# Mutating an antibody Fv against ribosomal protein uL23

An arginine on a loop of the target sat where the two antibody chains met, held in the starting model by three acidic side chains and a tyrosine. The target was large ribosomal subunit protein uL23 from a Planctomycetota bacterium, and the binder was an antibody Fv. No experimental measurements were used, so all structures and binding effects are computational predictions.

Target sequence: MRKVKKPPSASRPCGPVLDPHQVIMAPLITEKMNNMAETSRTYAFQVNPWATKPEIKRAVEILFGVKVSGVRTMNCRGKTRSYRFRLGRLSHWKKAYVTLDPESKPIELF

Starting Fv: VH: QVQLQQPGTDLVKPGASVKLSCKASGYIFTWFDMHWVKQRPGQGLEWIGNIDPGDGDTNQNEKFKNKATLTVDKSSSTAYMHLSSLTSEDSAVYYCAIMTYLRDYWGQGTTLTVSS VL: DIVMTQSQKFMSTSVGDRVSVTCKASQNINNYVAWYQQKPGQSPKALIYSASNRASGVPDRFTGSGSGTDFTLTISDVQSEDLTEYFCEQDSSETLTFGGGTKLEIK

Computed backbone of the complex, before any changes:
């Protein structure tokens, strides 16, 4: 997991589209998230706190060649630990839940 | 697909240092911790530590705190382990690995021989 | 440090038998155990995650059980290729530890 500063609330400049790797910082690979992928075609990522939902959608579509139907984000605080994975290494971080269109191929992390 | 490439062998003299490499491909290098594992001939597996390639943060087995130093080069997608003050006890196979909830990927291992 | 103890370093078995490899943790680690197989000259291969979940491609004859401190890998209908070494591993803390290994041998 990466340390990223909390973004200013409304001051982000208009500019070029962020590199997809700057938007999608890491997949969250836990039992809970694996179950969501199987049951509701929903995947979880740690994302750049500055990234907007449209930027996250576009980044996922570019990185994985999939079609995204929805993006939800939440701000997270503190550390949690899952088996074989360290969630929330940072004091504050942003999580995205990305749901694929039913017609889309699944996301392949490997 | 996913590959962790390690040199097959390395031969060094006691008292020297060595830097073992693990070149990753087939996935986004900064997304997963890289682990290092030692196995002496005919012996079990011993976890050395891991490193987050994104920021260089490490966790290490206390036994290896003064023996091994873990680093990464993000631009080449390569993890490194530096072993210092080598003795015959350091002769072993050293693996790099990605260990996740879903699956593991292991390098083929580097056989390090410390010969007097 | 969490110590993982495999009390039997060697076990004898025959093709077709059922054998169980045990592993004991020095403290409660819930189900945060993996089992590995290692054939001579090869890197370890994960068989079981979370004490009981088979990794992809692992035959049904491999099953894991247990929680807390006592864990078991059971191989039913042992095949000749199963006569190799098995390690348990815990990842319930920031450090990982492996059991000492159990080598299955032909009886």
């Amino acid at each position: 997991m990466r340390k990223v500063k909390k973004p200013p609330s409304a001051s982000r400049p208009c500019g070029p589209v962020l590199d997809p790797h700057q938007v999608i910082m890491a997949p969250l690979i836990t039992e809970k998230m694996n179950n969501m992928a199987e049951t509701s075609r929903t995947y979880a990522f740690q994302v750049n706190p500055w990234a907007t939902k449209p930027e996250i959608k576009r980044a996922v579509e570019i990185l994985f060649g999939v079609k995204v139907s929805g993006v939800r984000t939440m701000n997270c605080r503190g550390k949690t630990r899952s088996y074989r994975f360290r969630l929330g290494r940072l004091s504050h971080w942003k999580k995205a839940y990305v749901t694929l269109d039913p017609e889309s191929k699944p996301i392949e992390l490997f | 697909q996913v590959q962790l490439q390690q040199p097959g062998t390395d031969l060094v003299k006691p008292g020297a240092s060595v830097k073992l490499s693990c070149k990753a491909s087939g996935y986004i290098f900064t997304w997963f911790d890289m682990h290092w594992v030692k196995q002496r001939p005919g012996q079990g597996l011993e976890w050395i530590g891991n490193i987050d390639p994104g920021d260089g943060d490490t966790n290490q087995n206390e036994k290896f705190k003064n023996k091994a130093t873990l680093t990464v080069d993000k631009s080449s997608s390569t993890a490194y382990m530096h072993l210092s003050s080598l003795t015959s006890e350091d002769s072993a196979v050293y693996y790099c690995a990605i260990m996740t909830y879903l699956r593991d990927y292991w390098g083929q291992g580097t056989t390090l021989t410390v010969s007097s | 440090d969490i110590v993982m103890t495999q009390s039997q370093k060697f076990m004898s078995t025959s093709v077709g038998d059922r054998v169980s490899v045990t592993c004991k943790a020095s403290q409660n680690i819930n189900n945060y155990v993996a089992w590995y197989q290692q054939k001579p000259g090869q890197s370890p291969k994960a068989l079981i995650y979370s004490a009981s979940n088979r990794a992809s491609g692992v035959p049904d004859r491999f099953t894991g059980s247990g929680s807390g401190t006592d864990f078991t890998l059971t191989i039913s209908d042992v095949q000749s290729e199963d006569l190799t070494e098995y390690f348990c591993e815990q990842d319930s803390s920031e450090t990982l530890t492996f059991g000492g290994g159990t080598k299955l041998e032909i009886k």

Numbering runs sequentially along each chain and follows no antibody scheme. Binder residues are marked VH or VL, and unmarked residues belong to the target.

That arginine, Arg84, formed salt bridges with VH Asp104, VL Glu89 and VL Asp91 and a hydrogen bond with VL Tyr36. Its loop also presented Arg81, Tyr83, Arg86 and Arg89. CDR-H1 covered a largely hydrophobic patch comprising Ala26, Pro27, Ile29, Leu63, Phe64 and the C-terminal Phe110. Each mutant was built on and compared with the baseline, the best design up to that point.

## VH Phe32→Trp and VH Tyr105→Val

This pair was predicted to weaken binding severely. VH Phe32 in CDR-H1 had rested against Pro27, Ile29 and Phe110, and VH Tyr105 in CDR-H3 had also touched Phe110. The mutant could not be placed reliably on the target. A bulkier indole may have crowded the patch, or the short valine may have left Phe110 less covered.

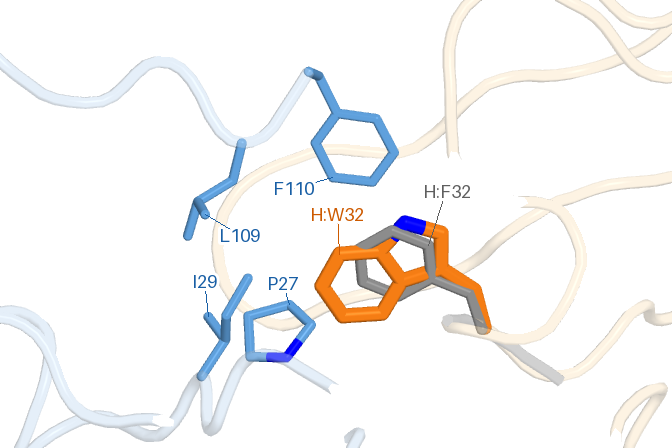
VH Phe32→Trp near Pro27, Ile29, Leu109 and Phe110, with the old side chain gray, the new one orange and target residues blue. In every panel, a dashed line is a polar contact in that particular model; the description keeps to bonds found in a majority of the models.

## VL Ser92→Trp and VL Glu94→Asn

A large loss of binding was predicted for these CDR-L3 mutations. VL Ser92 had made no lasting target contact, and VL Glu94 had only grazed Arg81. The mutant's position was uncertain. Removing an acid beside a basic loop could have mattered, but such sparse contacts did not explain so large an effect.

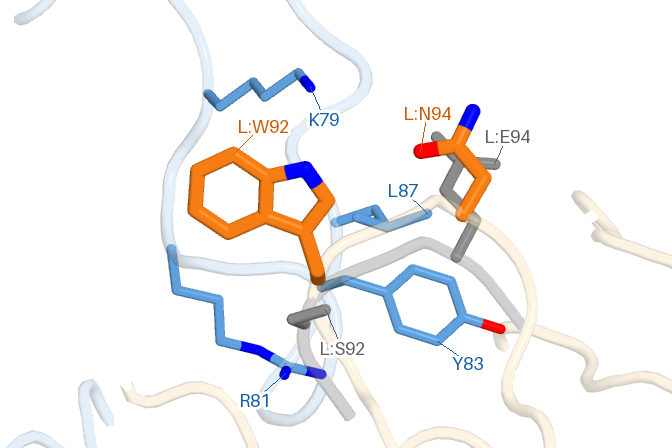
VL Glu94→Asn and VL Ser92→Trp with Lys79, Arg81, Tyr83 and Leu87.

## VH Asp57→Arg and VH Asp104→Leu

Together these were predicted to impair binding greatly. VH Asp57 in CDR-H2 had brushed Arg89, while VH Asp104 in CDR-H3 had paired with Arg84. No dependable complex emerged. Both mutations removed negative charge facing arginines, and one added a positive charge, so poorer electrostatic matching was a plausible cause.

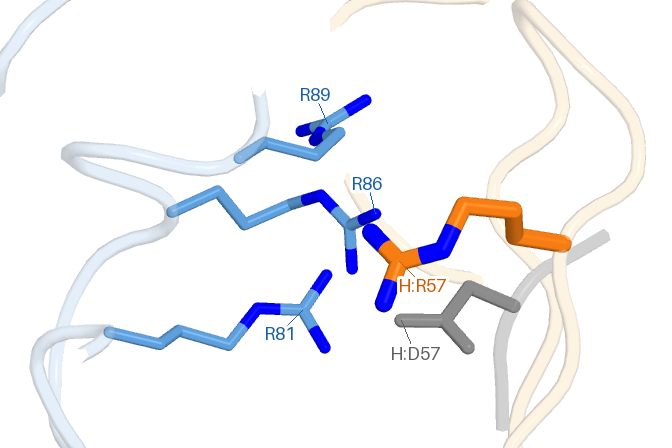
VH Asp57→Arg with Arg81, Arg86 and Arg89.

## VH Gly54→Asp and VL Ser92→Asp

Predicted binding weakened sharply with these two aspartates. Neither VH Gly54 in CDR-H2 nor VL Ser92 had engaged the target consistently, and the mutant had no well-defined placement, so contacts offered no explanation. The glycine may have supported a turn. Extra negative charge was evidently not enough, even against a basic target.

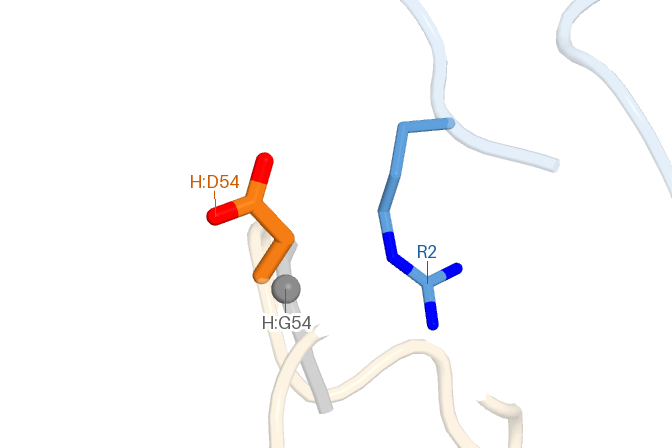
VH Gly54→Asp near Arg2.

## VH Phe32→Tyr and VL Ser93→Asn

This mutant was predicted to bind far more weakly. VH Phe32 had sat among Pro27, Ile29 and Phe110, and the backbone of VL Ser93 in CDR-L3 had hydrogen-bonded to Arg81. The new arrangement was unresolved. Tyrosine, like tryptophan, adds size and a polar group, which might suit this hydrophobic spot poorly, though neither was tested alone.

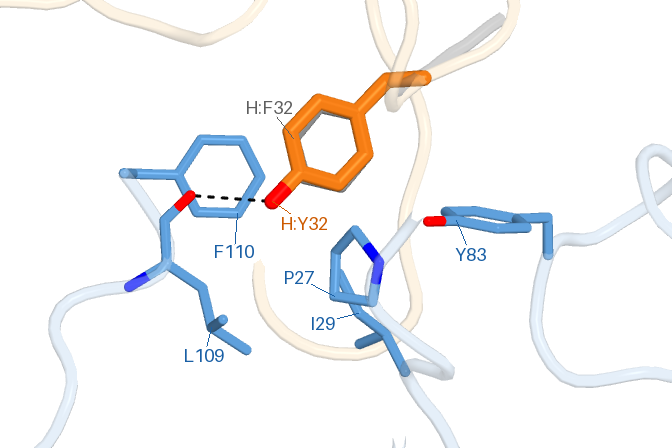
VH Phe32→Tyr with Pro27, Ile29, Tyr83, Leu109 and Phe110.

## VH Tyr101→Asp and VH Leu102→Ala

These CDR-H3 mutations were predicted to impair binding severely. VH Tyr101 had lain against Thr30, Glu31, Asn34 and Tyr83, and VH Leu102 against Ile29. The mutant did not dock convincingly. It had given up much nonpolar surface, and the aspartate may also have been repelled by Glu31.

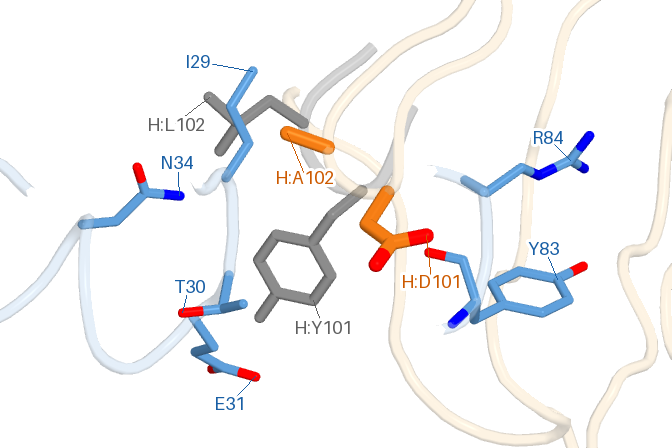
VH Tyr101→Asp and VH Leu102→Ala with Ile29, Thr30, Glu31, Asn34, Tyr83 and Arg84.

## VH Asp104→Thr and VL Tyr32→Trp

Here the prediction was for much weaker binding. VH Asp104 had supplied a salt bridge to Arg84, and VL Tyr32 in CDR-L1 had leaned on Tyr83. No reliable geometry was obtained. Threonine, like leucine earlier, could not replace the acid's charge, but the larger ring at VL 32 could equally have been responsible.

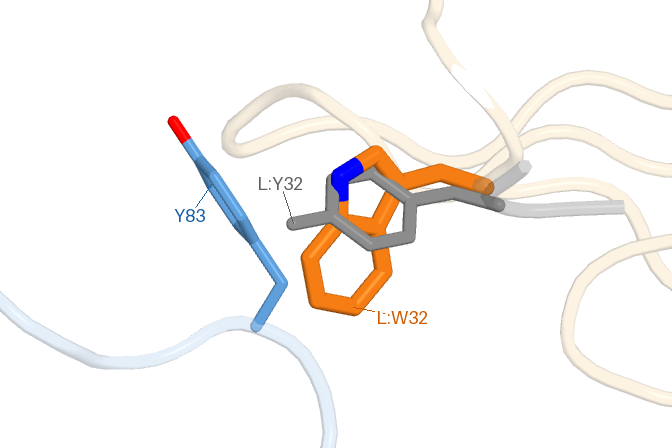
VL Tyr32→Trp beside Tyr83.

## VH Trp31→Phe and VL Ser92→Tyr

This combination was predicted to strengthen binding, and it became the baseline. VH Trp31 in CDR-H1 had hydrogen-bonded to the Met25 backbone and touched Ala26, Pro27, Leu63 and Phe64. Phenylalanine lost that bond but lay along Ile24, Met25, Ala26, Pro27 and Phe64, with its backbone bonded to Arg86. VL Tyr92 only skimmed Tyr83, where serine had made no steady contact.

The Fv also shifted. VH Ile28 reached Leu63 and Phe64, and the VH Thr30 backbone bonded to Arg86. VH Asn50 lost its bond to Arg86, while VL Tyr32 and VL Val33 let go of Tyr83. The smaller ring may have let CDR-H1 settle better on the hydrophobic patch, although neither mutation could be credited alone.

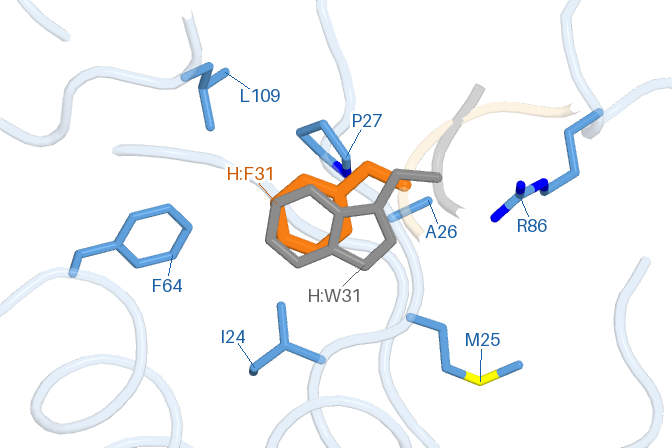
VH Trp31→Phe with Ile24, Met25, Ala26, Pro27, Phe64, Arg86 and Leu109.

## VH Phe31→Ala and VH Asn59→Phe

These mutations were predicted to weaken binding greatly. VH Phe31 had covered Ile24 through Pro27 as well as Phe64, whereas VH Asn59 in CDR-H2 had made only glancing contact with Arg89. The mutant lacked a trustworthy placement. A methyl group probably could not fill the ring's space, though the added bulk at VH 59 may have contributed.

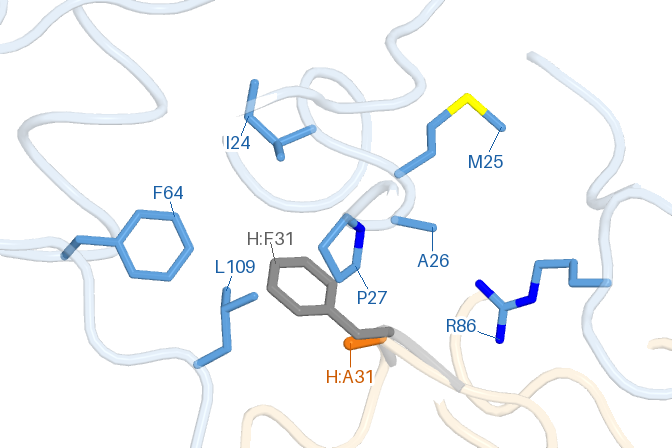
VH Phe31→Ala laid onto the baseline's pose, with Ile24, Met25, Ala26, Pro27, Phe64, Arg86 and Leu109.

## VH Phe31→Gly and VH Asp52→Trp

The pair was predicted to impair binding heavily, and its position on the target was uncertain. Glycine removed the same ring from the hydrophobic patch. VH Asp52 in CDR-H2 had formed salt bridges with Arg2 and Arg86 and a hydrogen bond to the Arg2 backbone. A bulky, neutral tryptophan could not keep those bridges, so either mutation might have accounted for the loss.

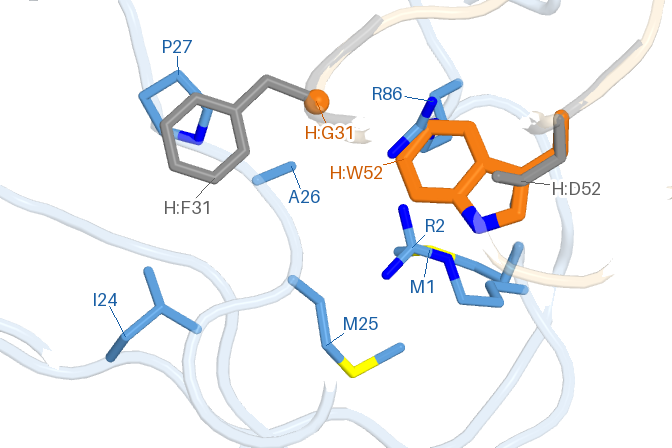
VH Phe31→Gly and VH Asp52→Trp laid onto the baseline's pose, with Met1, Arg2, Ile24, Met25, Ala26, Pro27 and Arg86.

## VH Tyr101→Asp and VH Leu102→Lys

Binding was predicted to be far weaker with this pair. In the current baseline, VH Tyr101 touched Ile29, Thr30 and Phe85, and VH Leu102 touched Ile29. The mutant yielded no credible complex. Charged groups are costly to bury, so this mostly nonpolar surface probably suited them poorly.

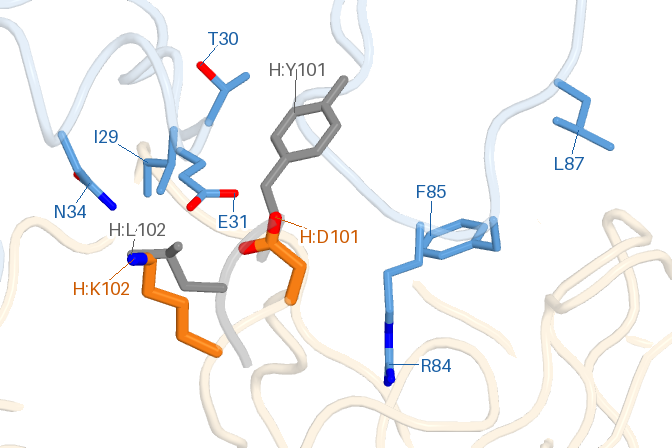
VH Tyr101→Asp and VH Leu102→Lys with Ile29, Thr30, Glu31, Asn34, Arg84, Phe85 and Leu87.

## VH Asp33→Pro and VH Tyr101→Pro

The two prolines were predicted to improve binding and were carried forward. VH Asp33 in CDR-H1 had formed a salt bridge with Arg86, while its replacement made no consistent contact. VH Pro101 kept the tyrosine's contact with Ile29 and exchanged Thr30 and Phe85 for Tyr83 and Arg84. Arg86 also lost its links to VH Thr30, VH Phe31 and VH Asp52.

The gain despite these losses was not well explained by contacts, though proline may have stiffened either loop in a useful shape. Set beside the aspartate mutants, the result suggested that VH 101 could do without an aromatic ring if it stayed nonpolar.

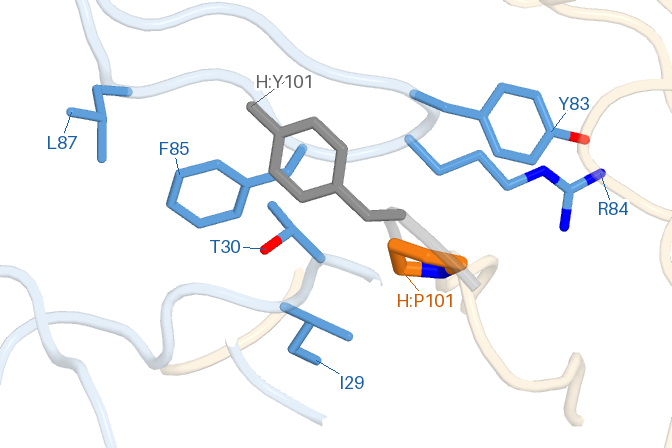
VH Tyr101→Pro with Ile29, Thr30, Tyr83, Arg84, Phe85 and Leu87.

## VH Asp52→Asn and VL Ala55→Tyr

Stronger binding was predicted for this mutant, which replaced the baseline. VH Asp52 had by then lost steady contact with the target. Asparagine rested against Leu87 and hydrogen-bonded to its backbone. VL Tyr55 in CDR-L2 lightly touched Phe85, where alanine had no regular partner. Elsewhere, VH Leu102 gained contact with Phe110, and VL Asp91 with Tyr83.

A neutral amide, able to donate and accept hydrogen bonds, plausibly suited Leu87 better than an unpaired acid, but its share of the gain was not isolated.

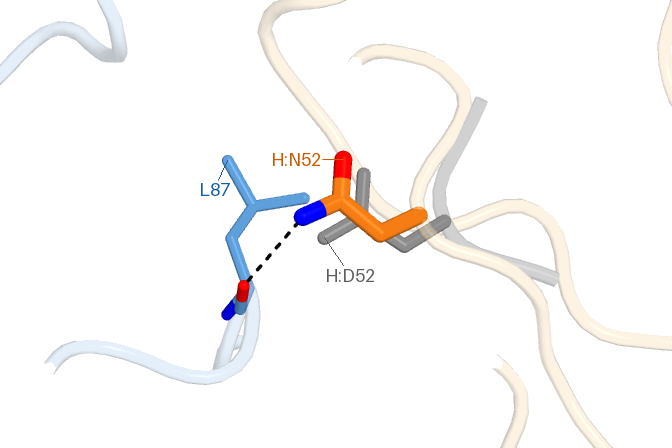
VH Asp52→Asn beside Leu87.

## VH Ile28→Leu and VH Thr100→Ser

These substitutions were predicted to weaken binding and were not kept. Leucine at VH 28 in CDR-H1 met Leu63 and Phe64 just as isoleucine had. Serine at VH 100 in CDR-H3 retained threonine's faint contacts with Ile29, Phe85 and Phe110, and the VH Thr58 backbone gained a bond to Arg89. Contacts did not explain the decline. Both mutations removed β-branching, which may have loosened the loops.

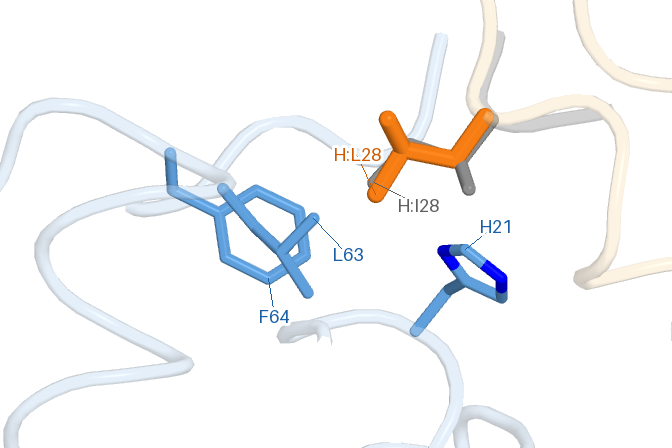
VH Ile28→Leu with His21, Leu63 and Phe64.

## VH Ile28→Leu and VL Tyr32→Phe

This pairing was predicted to impair binding greatly, leaving the baseline unchanged. VH Leu28 kept Leu63 and Phe64 and added His21. VL Tyr32 had touched Arg81 and Ser82, but phenylalanine reached only Ser82. VH Thr30 gained a hydrogen bond to His21, while VL Asp91 gained one to Ser82 and lost one to the Arg84 backbone.

The drop exceeded that of the other leucine mutant, hinting that the VL Tyr32 hydroxyl helped seat the arginine-rich loop. Neither mutation was tested singly.

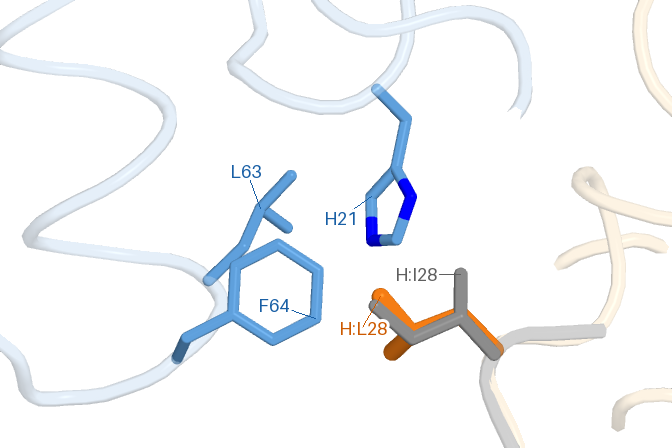
VH Ile28→Leu near His21, Leu63 and Phe64.

## The resulting design

The best design carried VH Trp31→Phe, VH Asp33→Pro, VH Asp52→Asn, VH Tyr101→Pro, VL Ala55→Tyr and VL Ser92→Tyr. It was predicted to bind far more strongly than the starting Fv, and its interface was modelled with confidence.

Final Fv: VH: QVQLQQPGTDLVKPGASVKLSCKASGYIFTFFPMHWVKQRPGQGLEWIGNINPGDGDTNQNEKFKNKATLTVDKSSSTAYMHLSSLTSEDSAVYYCAIMTPLRDYWGQGTTLTVSS VL: DIVMTQSQKFMSTSVGDRVSVTCKASQNINNYVAWYQQKPGQSPKALIYSASNRYSGVPDRFTGSGSGTDFTLTISDVQSEDLTEYFCEQDYSETLTFGGGTKLEIK

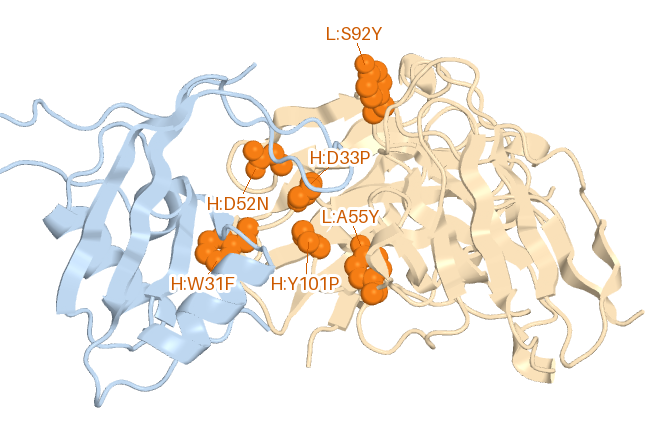
The whole final complex, with the target pale blue, the binder pale orange and side chains that differ from the start as orange spheres.

## What the predictions favored against uL23

The predictions favored nonpolar side chains of the right size over the hydrophobic patch. VH Phe31 covered Ile24 through Pro27, Phe64 and Leu109, with VH Ile28 beside it on Leu63 and Phe64. VH Phe32 and VH Leu102 shared Ile29 and Phe110, and VH Val2, VH Tyr27 and VH Tyr105 also surrounded Phe110.

On the arginine-rich loop, they favored precisely placed polar partners. Arg84 kept its salt bridge with VL Glu89 and hydrogen bond with VL Tyr36, while VH His35 and VL Asp91 bonded to the loop's backbone and VL Tyr32 lay against Arg81 and Ser82. Phe85 and Leu87 suited neutral neighbors: VH Pro101 met Phe85, VH Asn52 met Leu87, and VH Pro33 ultimately touched both. Salt bridges to Arg86 appeared dispensable.

Mutants were disfavored when they removed the ring at VH 31, enlarged VH Phe32, put charge at VH 101 or VH 102, or replaced VH Ile28, VH Asp104 or VL Tyr32. Because every mutant carried a pair of mutations, these are patterns to avoid rather than established effects of single residues.